# Substitutions in a nanobody directed at a VRR-NUC domain protein

The nanobody covers a mixed surface on a VRR-NUC domain protein from Enterococcaceae: the hydrophobic ends of two helices, neighboring strands and loops bearing aromatic and charged side chains, and the polar C-terminal tail.

Target sequence: MQIENDIENYLIRKTEMLGGLCLKFVSPGRRGVPDRIILIDGKTFFVELKRPGGFLRKDQLKMKEKFEKQGINVYVVDTKQKADVLLNITQQ

Starting nanobody: EVQLVESGGGLVQPGGSLRLSCAASGFTISSYGMSWVRQAPGKGLEWIGRIARSGGTYYNPSLQSLVTISRDNSKNTLYLQMNSLRAEDTATYYCARFNFDEPGKAYWGQGTTVTVSS

Predicted starting complex, target first:
Amino acid sequence: MQIENDIENYLIRKTEMLGGLCLKFVSPGRRGVPDRIILIDGKTFFVELKRPGGFLRKDQLKMKEKFEKQGINVYVVDTKQKADVLLNITQQ
Amino acid sequence: EVQLVESGGGLVQPGGSLRLSCAASGFTISSYGMSWVRQAPGKGLEWIGRIARSGGTYYNPSLQSLVTISRDNSKNTLYLQMNSLRAEDTATYYCARFNFDEPGKAYWGQGTTVTVSS
Repeated sequence: MQIENDIENYLIRKTEMLGGLCLKFVSPGRRGVPDRIILIDGKTFFVELKRPGGFLRKDQLKMKEKFEKQGINVYVVDTKQKADVLLNITQQ
Repeated sequence: EVQLVESGGGLVQPGGSLRLSCAASGFTISSYGMSWVRQAPGKGLEWIGRIARSGGTYYNPSLQSLVTISRDNSKNTLYLQMNSLRAEDTATYYCARFNFDEPGKAYWGQGTTVTVSS
């Protein structure tokens, strides 16, 4: 079983290995914003980190929908395997 | 139509060097990150490295000293230079266009086979 902090550290490390940035994202006064912003290859997207089997709270789901309405993707990552898929790393 | 065609594979002696090519059509190669991946017989896919849109190169740490990725934008072609080849480098080598707009979706070539043998 993976814990959320372990998955977050994995995502950061792999993003940097690919030459991208994986930064903490905060928006003071706004609930439910994603945990991380990823910048890579001229693309911007966001990640909500969860422990395996975790789910979005209602405020997180609503915020994800607002981001996507603006054309910005928010991905839910709850395993190292999902982080690999997100970052286009071939799984072995 | 997006197409990727690898070439330059073949038989090479241990310790030798080889440069593989990946000719791209249907898109401008410099507009995307491009990757090299290999698959040894009976094994899974192993990521070798990539060249970002910016031209920066990033490598699998286990292979970093052995390979160099480059591109020639005027020829719309990606290259993989491999040095000090060993038997374990025997594989089919693929170029791929991975796209962070749709993670997990990629365009692949058909591959070119490299055999390292005496």

All structures and outcomes here come from computational prediction, and binding has not been measured. Numbering runs sequentially along each chain and follows no antibody scheme. Each substitution is made in the working design, the best nanobody so far, which is replaced only when a variant comes out ahead.

## 1. p.Tyr58Phe

Binder Tyr58, in CDR2, rests against target Leu18 and Gly19. Removing its hydroxyl leaves the prediction essentially level, and the starting design stays. Phe58 keeps both contacts and adds target Met17, suggesting that the ring does most of the work.

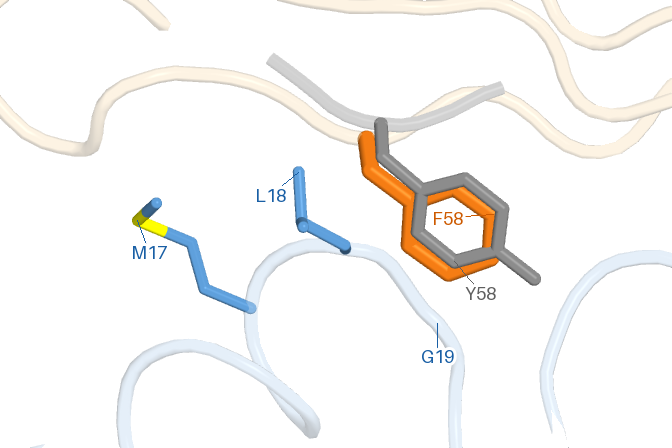
p.Tyr58Phe, with the old side chain gray, the new one orange, and target Met17, Leu18 and Gly19 blue. Dashes in these pictures mark polar contacts in a single prediction; the text counts only contacts that most of the models share.

## 2. p.Phe100Ile

In CDR3, Phe100 lies against target Ile40, Asp41, Lys43 and Leu87. The variant comes out behind in the prediction. It cannot be placed reliably on the target; a smaller, branched side chain may fill this patch less well than a ring.

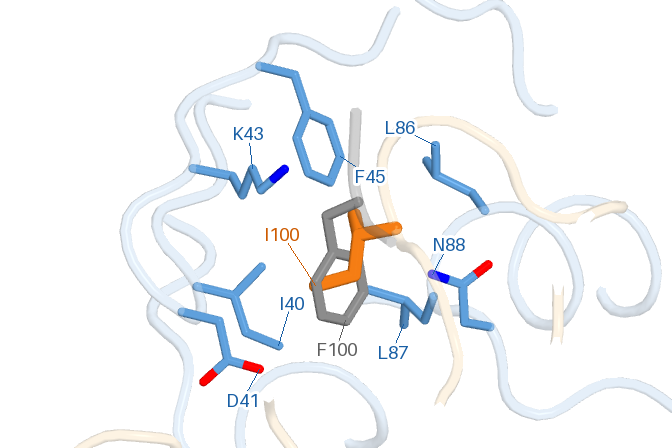
p.Phe100Ile among target Ile40, Asp41, Lys43 and Leu87.

## 3. p.Asp101Ser and p.Ala106Ser

Both sites are in CDR3: Asp101 forms a salt bridge with target Lys43, while Ala106 has no steady partner. The pair is predicted to stabilize the complex and enters the working design.

Ser101 hydrogen-bonds to target Lys43 and Tyr75, contacts Phe45, and pairs backbones with Leu86. Ser106 grazes target Asn88, and binder Arg53 releases target Asp41. The new hydrogen bonds may outweigh the lost salt bridge, although neither substitution is tested alone.

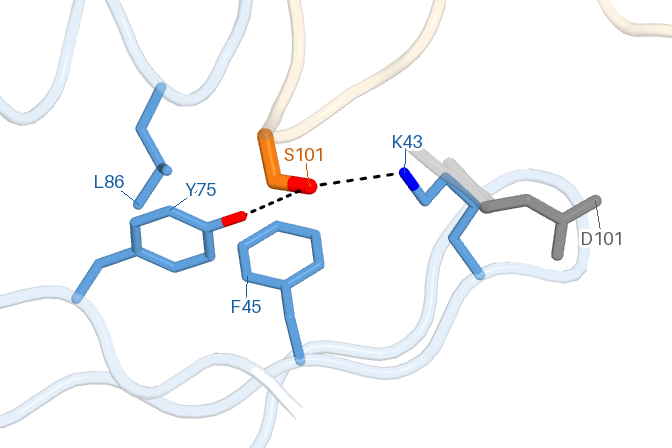
p.Asp101Ser beside target Lys43, Phe45, Tyr75 and Leu86, with the old binder superposed on the new pose.

## 4. p.Tyr58Phe and p.Ser101Leu

Binder Tyr58 now covers target Met17 through Gly19, and binder Ser101 hydrogen-bonds to target Lys43, Tyr75 and Leu86. This design falls far behind in the prediction, with no dependable binding geometry. Since p.Tyr58Phe was neutral earlier, the likelier cause is leucine, which adds bulk and removes side-chain hydrogen bonding.

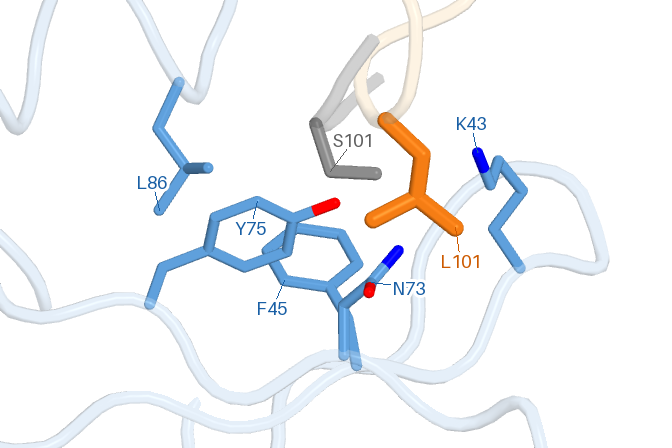
p.Ser101Leu overlaid on the earlier pose, near target Lys43, Phe45 and Tyr75.

## 5. p.Phe98Asn

The ring of CDR3 residue Phe98 leans on target Asn88. Asparagine comes out ahead in the prediction and is carried forward.

Asn98 only brushes target Asp41 and Asn88, but binder Arg53 regains the former and binder Phe100 reaches the latter, while some hydrogen bonds to target Lys43 disappear. A small polar residue may let its neighbors settle better against this polar stretch.

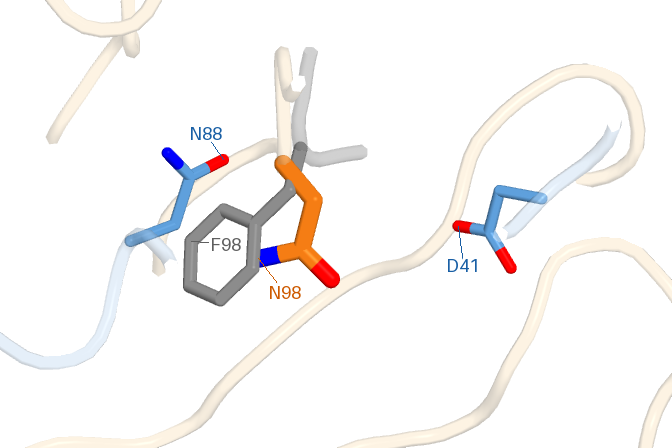
p.Phe98Asn with target Asp41 and Asn88.

## 6. p.Asn99Ser

Asn99, in CDR3, hydrogen-bonds through its backbone to target Asn88. Serine is predicted to destabilize the complex greatly. The bond survives, and binder Pro103 shifts from target Tyr75 to Val85, but these contacts do not explain so large a loss.

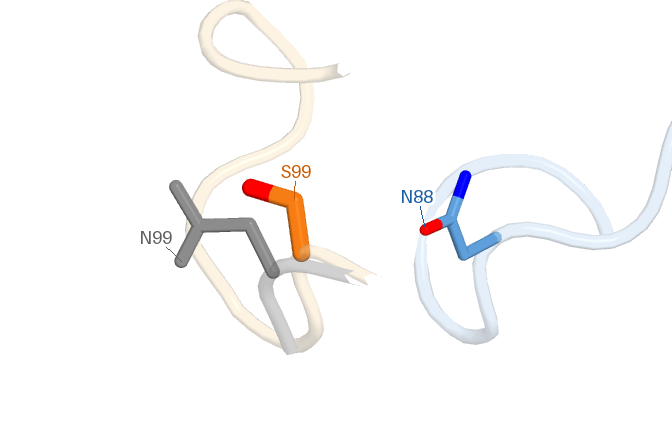
p.Asn99Ser next to target Asn88.

## 7. p.Arg53Asn and p.Phe100Val

Arg53, in CDR2, contacts and hydrogen-bonds to target Asp41; binder Phe100 touches target Ile40, Asp41, Leu87 and Asn88. The prediction puts the pair far behind.

Asn53 preserves the arginine's contacts. Val100 touches target Ile40, Phe45 and Leu87 but misses Asp41 and Asn88, and framework contacts with target Ile89 and Thr90 vanish. Valine may be too short to span the patch.

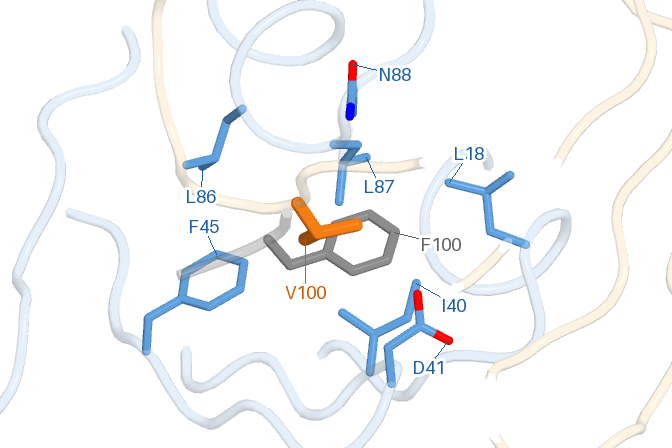
p.Phe100Val amid target Ile40, Phe45, Leu87 and Asn88.

## 8. p.Arg53Asn

Binder Arg53, hydrogen-bonded to target Asp41, is now replaced alone. The substitution is predicted to stabilize the complex and joins the working design.

Asn53 still rests on target Asp41 but lacks the hydrogen bonds, so the contacts leave the gain unexplained. The result does point to p.Phe100Val as the liability in design 7.

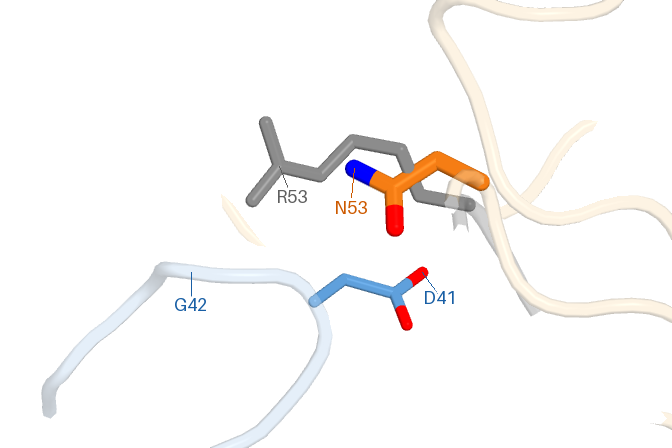
p.Arg53Asn near target Asp41 and Gly42.

## 9. p.Tyr58Met and p.Ser101Glu

Binder Tyr58 sits on target Leu18 and Gly19, and binder Ser101 hydrogen-bonds to target Lys43. Together the substitutions come out far behind in the prediction. No reliable arrangement emerges; the missing ring, the longer side chain at 101, or both could be responsible.

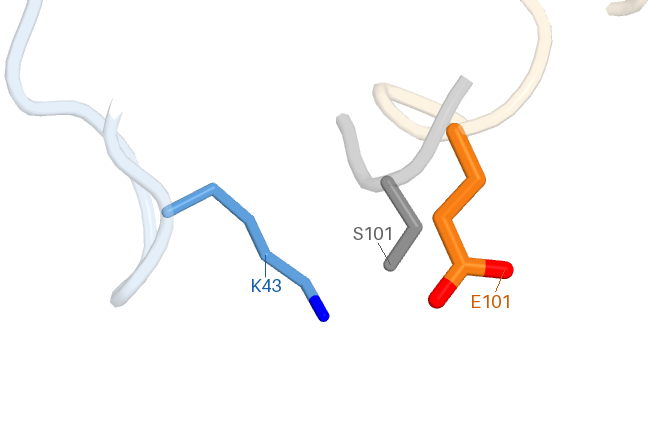
p.Ser101Glu with target Lys43.

## 10. p.Ala52Arg

Ala52, in CDR2, makes only glancing contact with target Asp41. A large destabilization is predicted for arginine. Arg52 forms a salt bridge with that aspartate, but binder Asn53 loses contact with it. The long side chain may crowd the loop at a cost that charge pairing cannot repay.

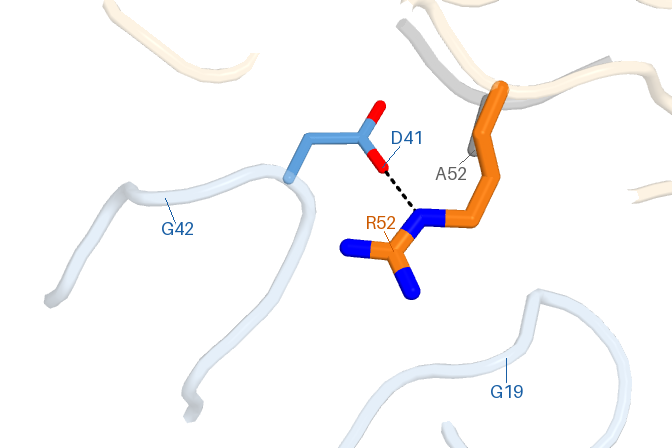
p.Ala52Arg beside target Gly19, Asp41 and Gly42.

## 11. p.Asn98Leu and p.Asn99Thr

Both binder asparagines meet target Asn88, Asn98 lightly and Asn99 through a backbone hydrogen bond. The design lands far behind in the prediction, and its placement is uncertain. Either asparagine may help shape CDR3, but their effects cannot be separated here.

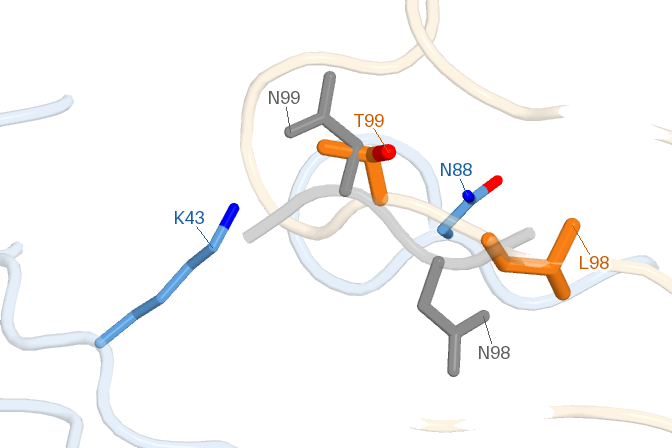
p.Asn98Leu and p.Asn99Thr with target Lys43 and Asn88.

## 12. p.Asn98Val

Here only binder Asn98, which skims target Asn88, changes. Valine is predicted to destabilize the complex severely. It presses more closely on Asn88, yet binder Asn53, Phe100 and Pro103 lose target Asp41, Lys43 and Tyr75, respectively. A hydrophobic residue here seems to disturb the surrounding fit.

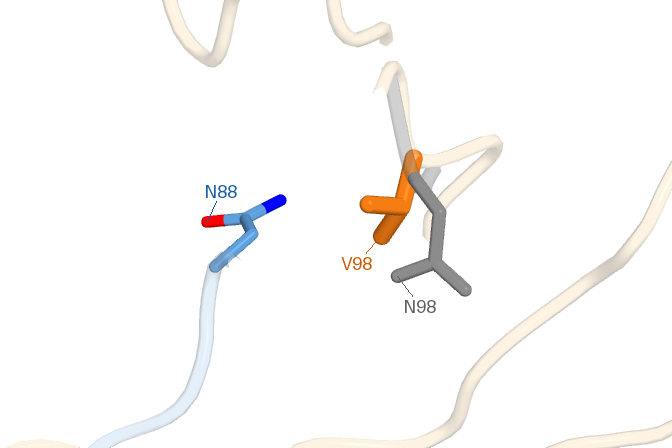
p.Asn98Val alongside target Asn88.

## 13. p.Asn98Met and p.Ser101Glu

Binder Asn98 just reaches target Asn88, while binder Ser101 hydrogen-bonds to target Lys43. The combination comes out far behind in the prediction.

Met98 lies against target Asn88, and Glu101 gains a salt bridge to target Lys43 and hydrogen bonds to Asn73, Tyr75 and Leu86. As in design 12, however, binder Asn53 and Phe100 lose packing contacts. Hydrophobic bulk at 98 may again be costly, though glutamate could contribute.

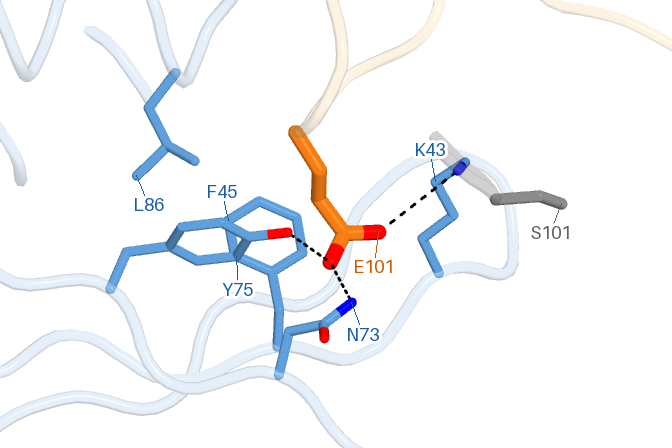
p.Ser101Glu near target Lys43, Asn73 and Tyr75, with the old binder superposed on the new pose.

## 14. p.Tyr59Lys and p.Phe100Leu

Tyr59, in CDR2, grazes target Met17; binder Phe100 spans target Ile40, Asp41, Lys43, Leu87 and Asn88. The pair is predicted to be strongly destabilizing and yields no trustworthy pose. Loss of the ring at 100 would fit designs 2 and 7, although the lysine's share is unknown.

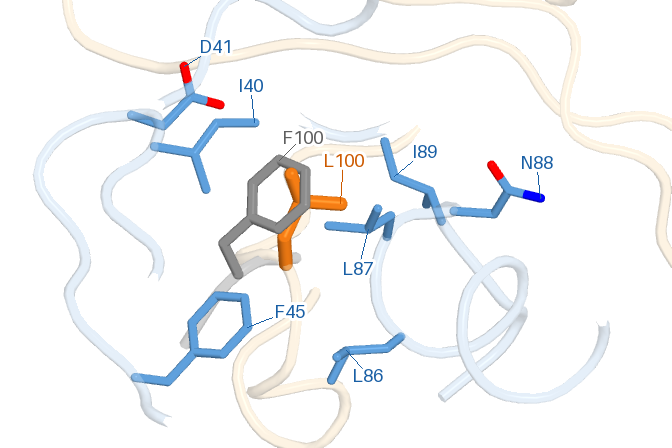
p.Phe100Leu among target Ile40, Asp41, Leu87 and Asn88.

## 15. p.Tyr58Phe and p.Ser101Asp

Binder Tyr58 contacts target Leu18 and Gly19, and binder Ser101, hydrogen-bonded to target Lys43, reverts to aspartate. This variant comes out ahead in the prediction and becomes the working design.

Phe58 keeps the same partners. Asp101 lies against target Lys43 and Phe45 and hydrogen-bonds to Asn73 and Tyr75, while binder Glu102 gains a salt bridge to target Lys43. Aspartate sits differently than at the start, perhaps because of the intervening substitutions, but the gain belongs to the pair.

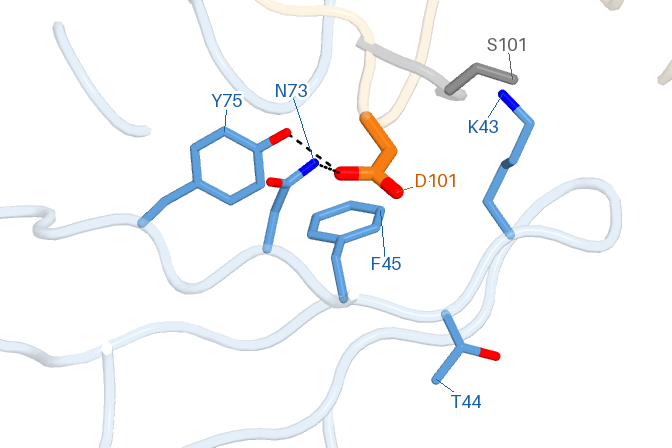
p.Ser101Asp with target Lys43, Phe45, Asn73 and Tyr75.

## 16. p.Glu102Arg and p.Ser106Asn

In CDR3, Glu102 pairs with target Lys43, and Ser106 lightly touches target Gln91 and Gln92. The prediction places this design far behind.

Arg102 merely brushes target Tyr75, whereas Asn106 hydrogen-bonds to target Asn88. Binder Asp101 takes over the salt bridge but leaves target Phe45 and Asn73. Reversing a charge beside the lysine is a plausible cause, though it is not isolated.

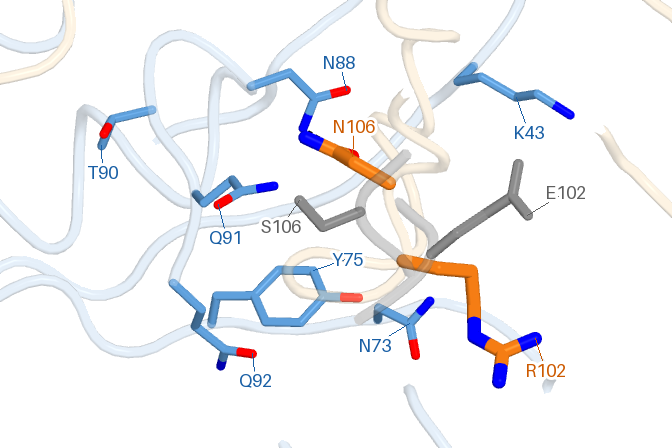
p.Glu102Arg and p.Ser106Asn near target Lys43, Tyr75, Asn88 and Gln91.

## What the predictions favor

Design 15 is the best overall, finishing far ahead of the start with a confidently predicted interface. It carries p.Arg53Asn, p.Tyr58Phe, p.Phe98Asn and p.Ala106Ser, with Asp101 restored.

Final nanobody: EVQLVESGGGLVQPGGSLRLSCAASGFTISSYGMSWVRQAPGKGLEWIGRIANSGGTFYNPSLQSLVTISRDNSKNTLYLQMNSLRAEDTATYYCARNNFDEPGKSYWGQGTTVTVSS

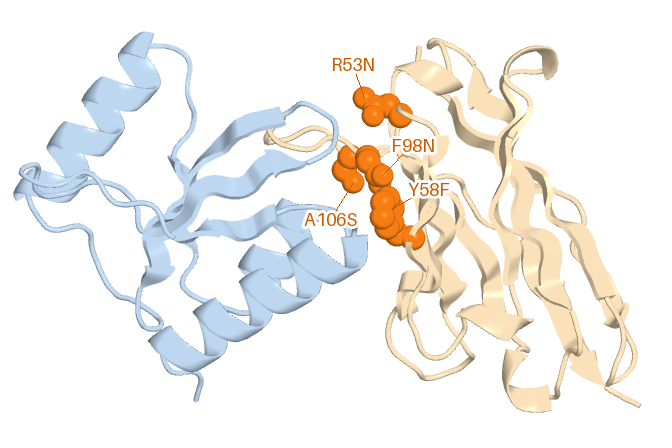
The final complex, with the target pale blue, the binder pale orange and side chains that differ from the start as orange spheres.

The predictions favor phenylalanine at binder position 100, over target Leu18, Ile40 and Leu87, and an aromatic ring at 58, over target Leu18 and Gly19. Binder Leu45, Trp47 and Trp108 extend the packing, and binder Arg50 pairs with target Asp41, although these four were never varied.

Around them, compact polar binder residues fare best: asparagine at 53, 98 and 99, and aspartate or serine at 101, depending on context. Glutamate at 102 complements target Lys43. Choices to avoid are aliphatic residues at 100, hydrophobic residues at 98, serine at 99 and arginine at 52. Longer side chains at 101 and arginine at 102 also appear unfavorable, though only in paired substitutions. An added salt bridge is no guarantee of tighter predicted binding when neighboring contacts are lost.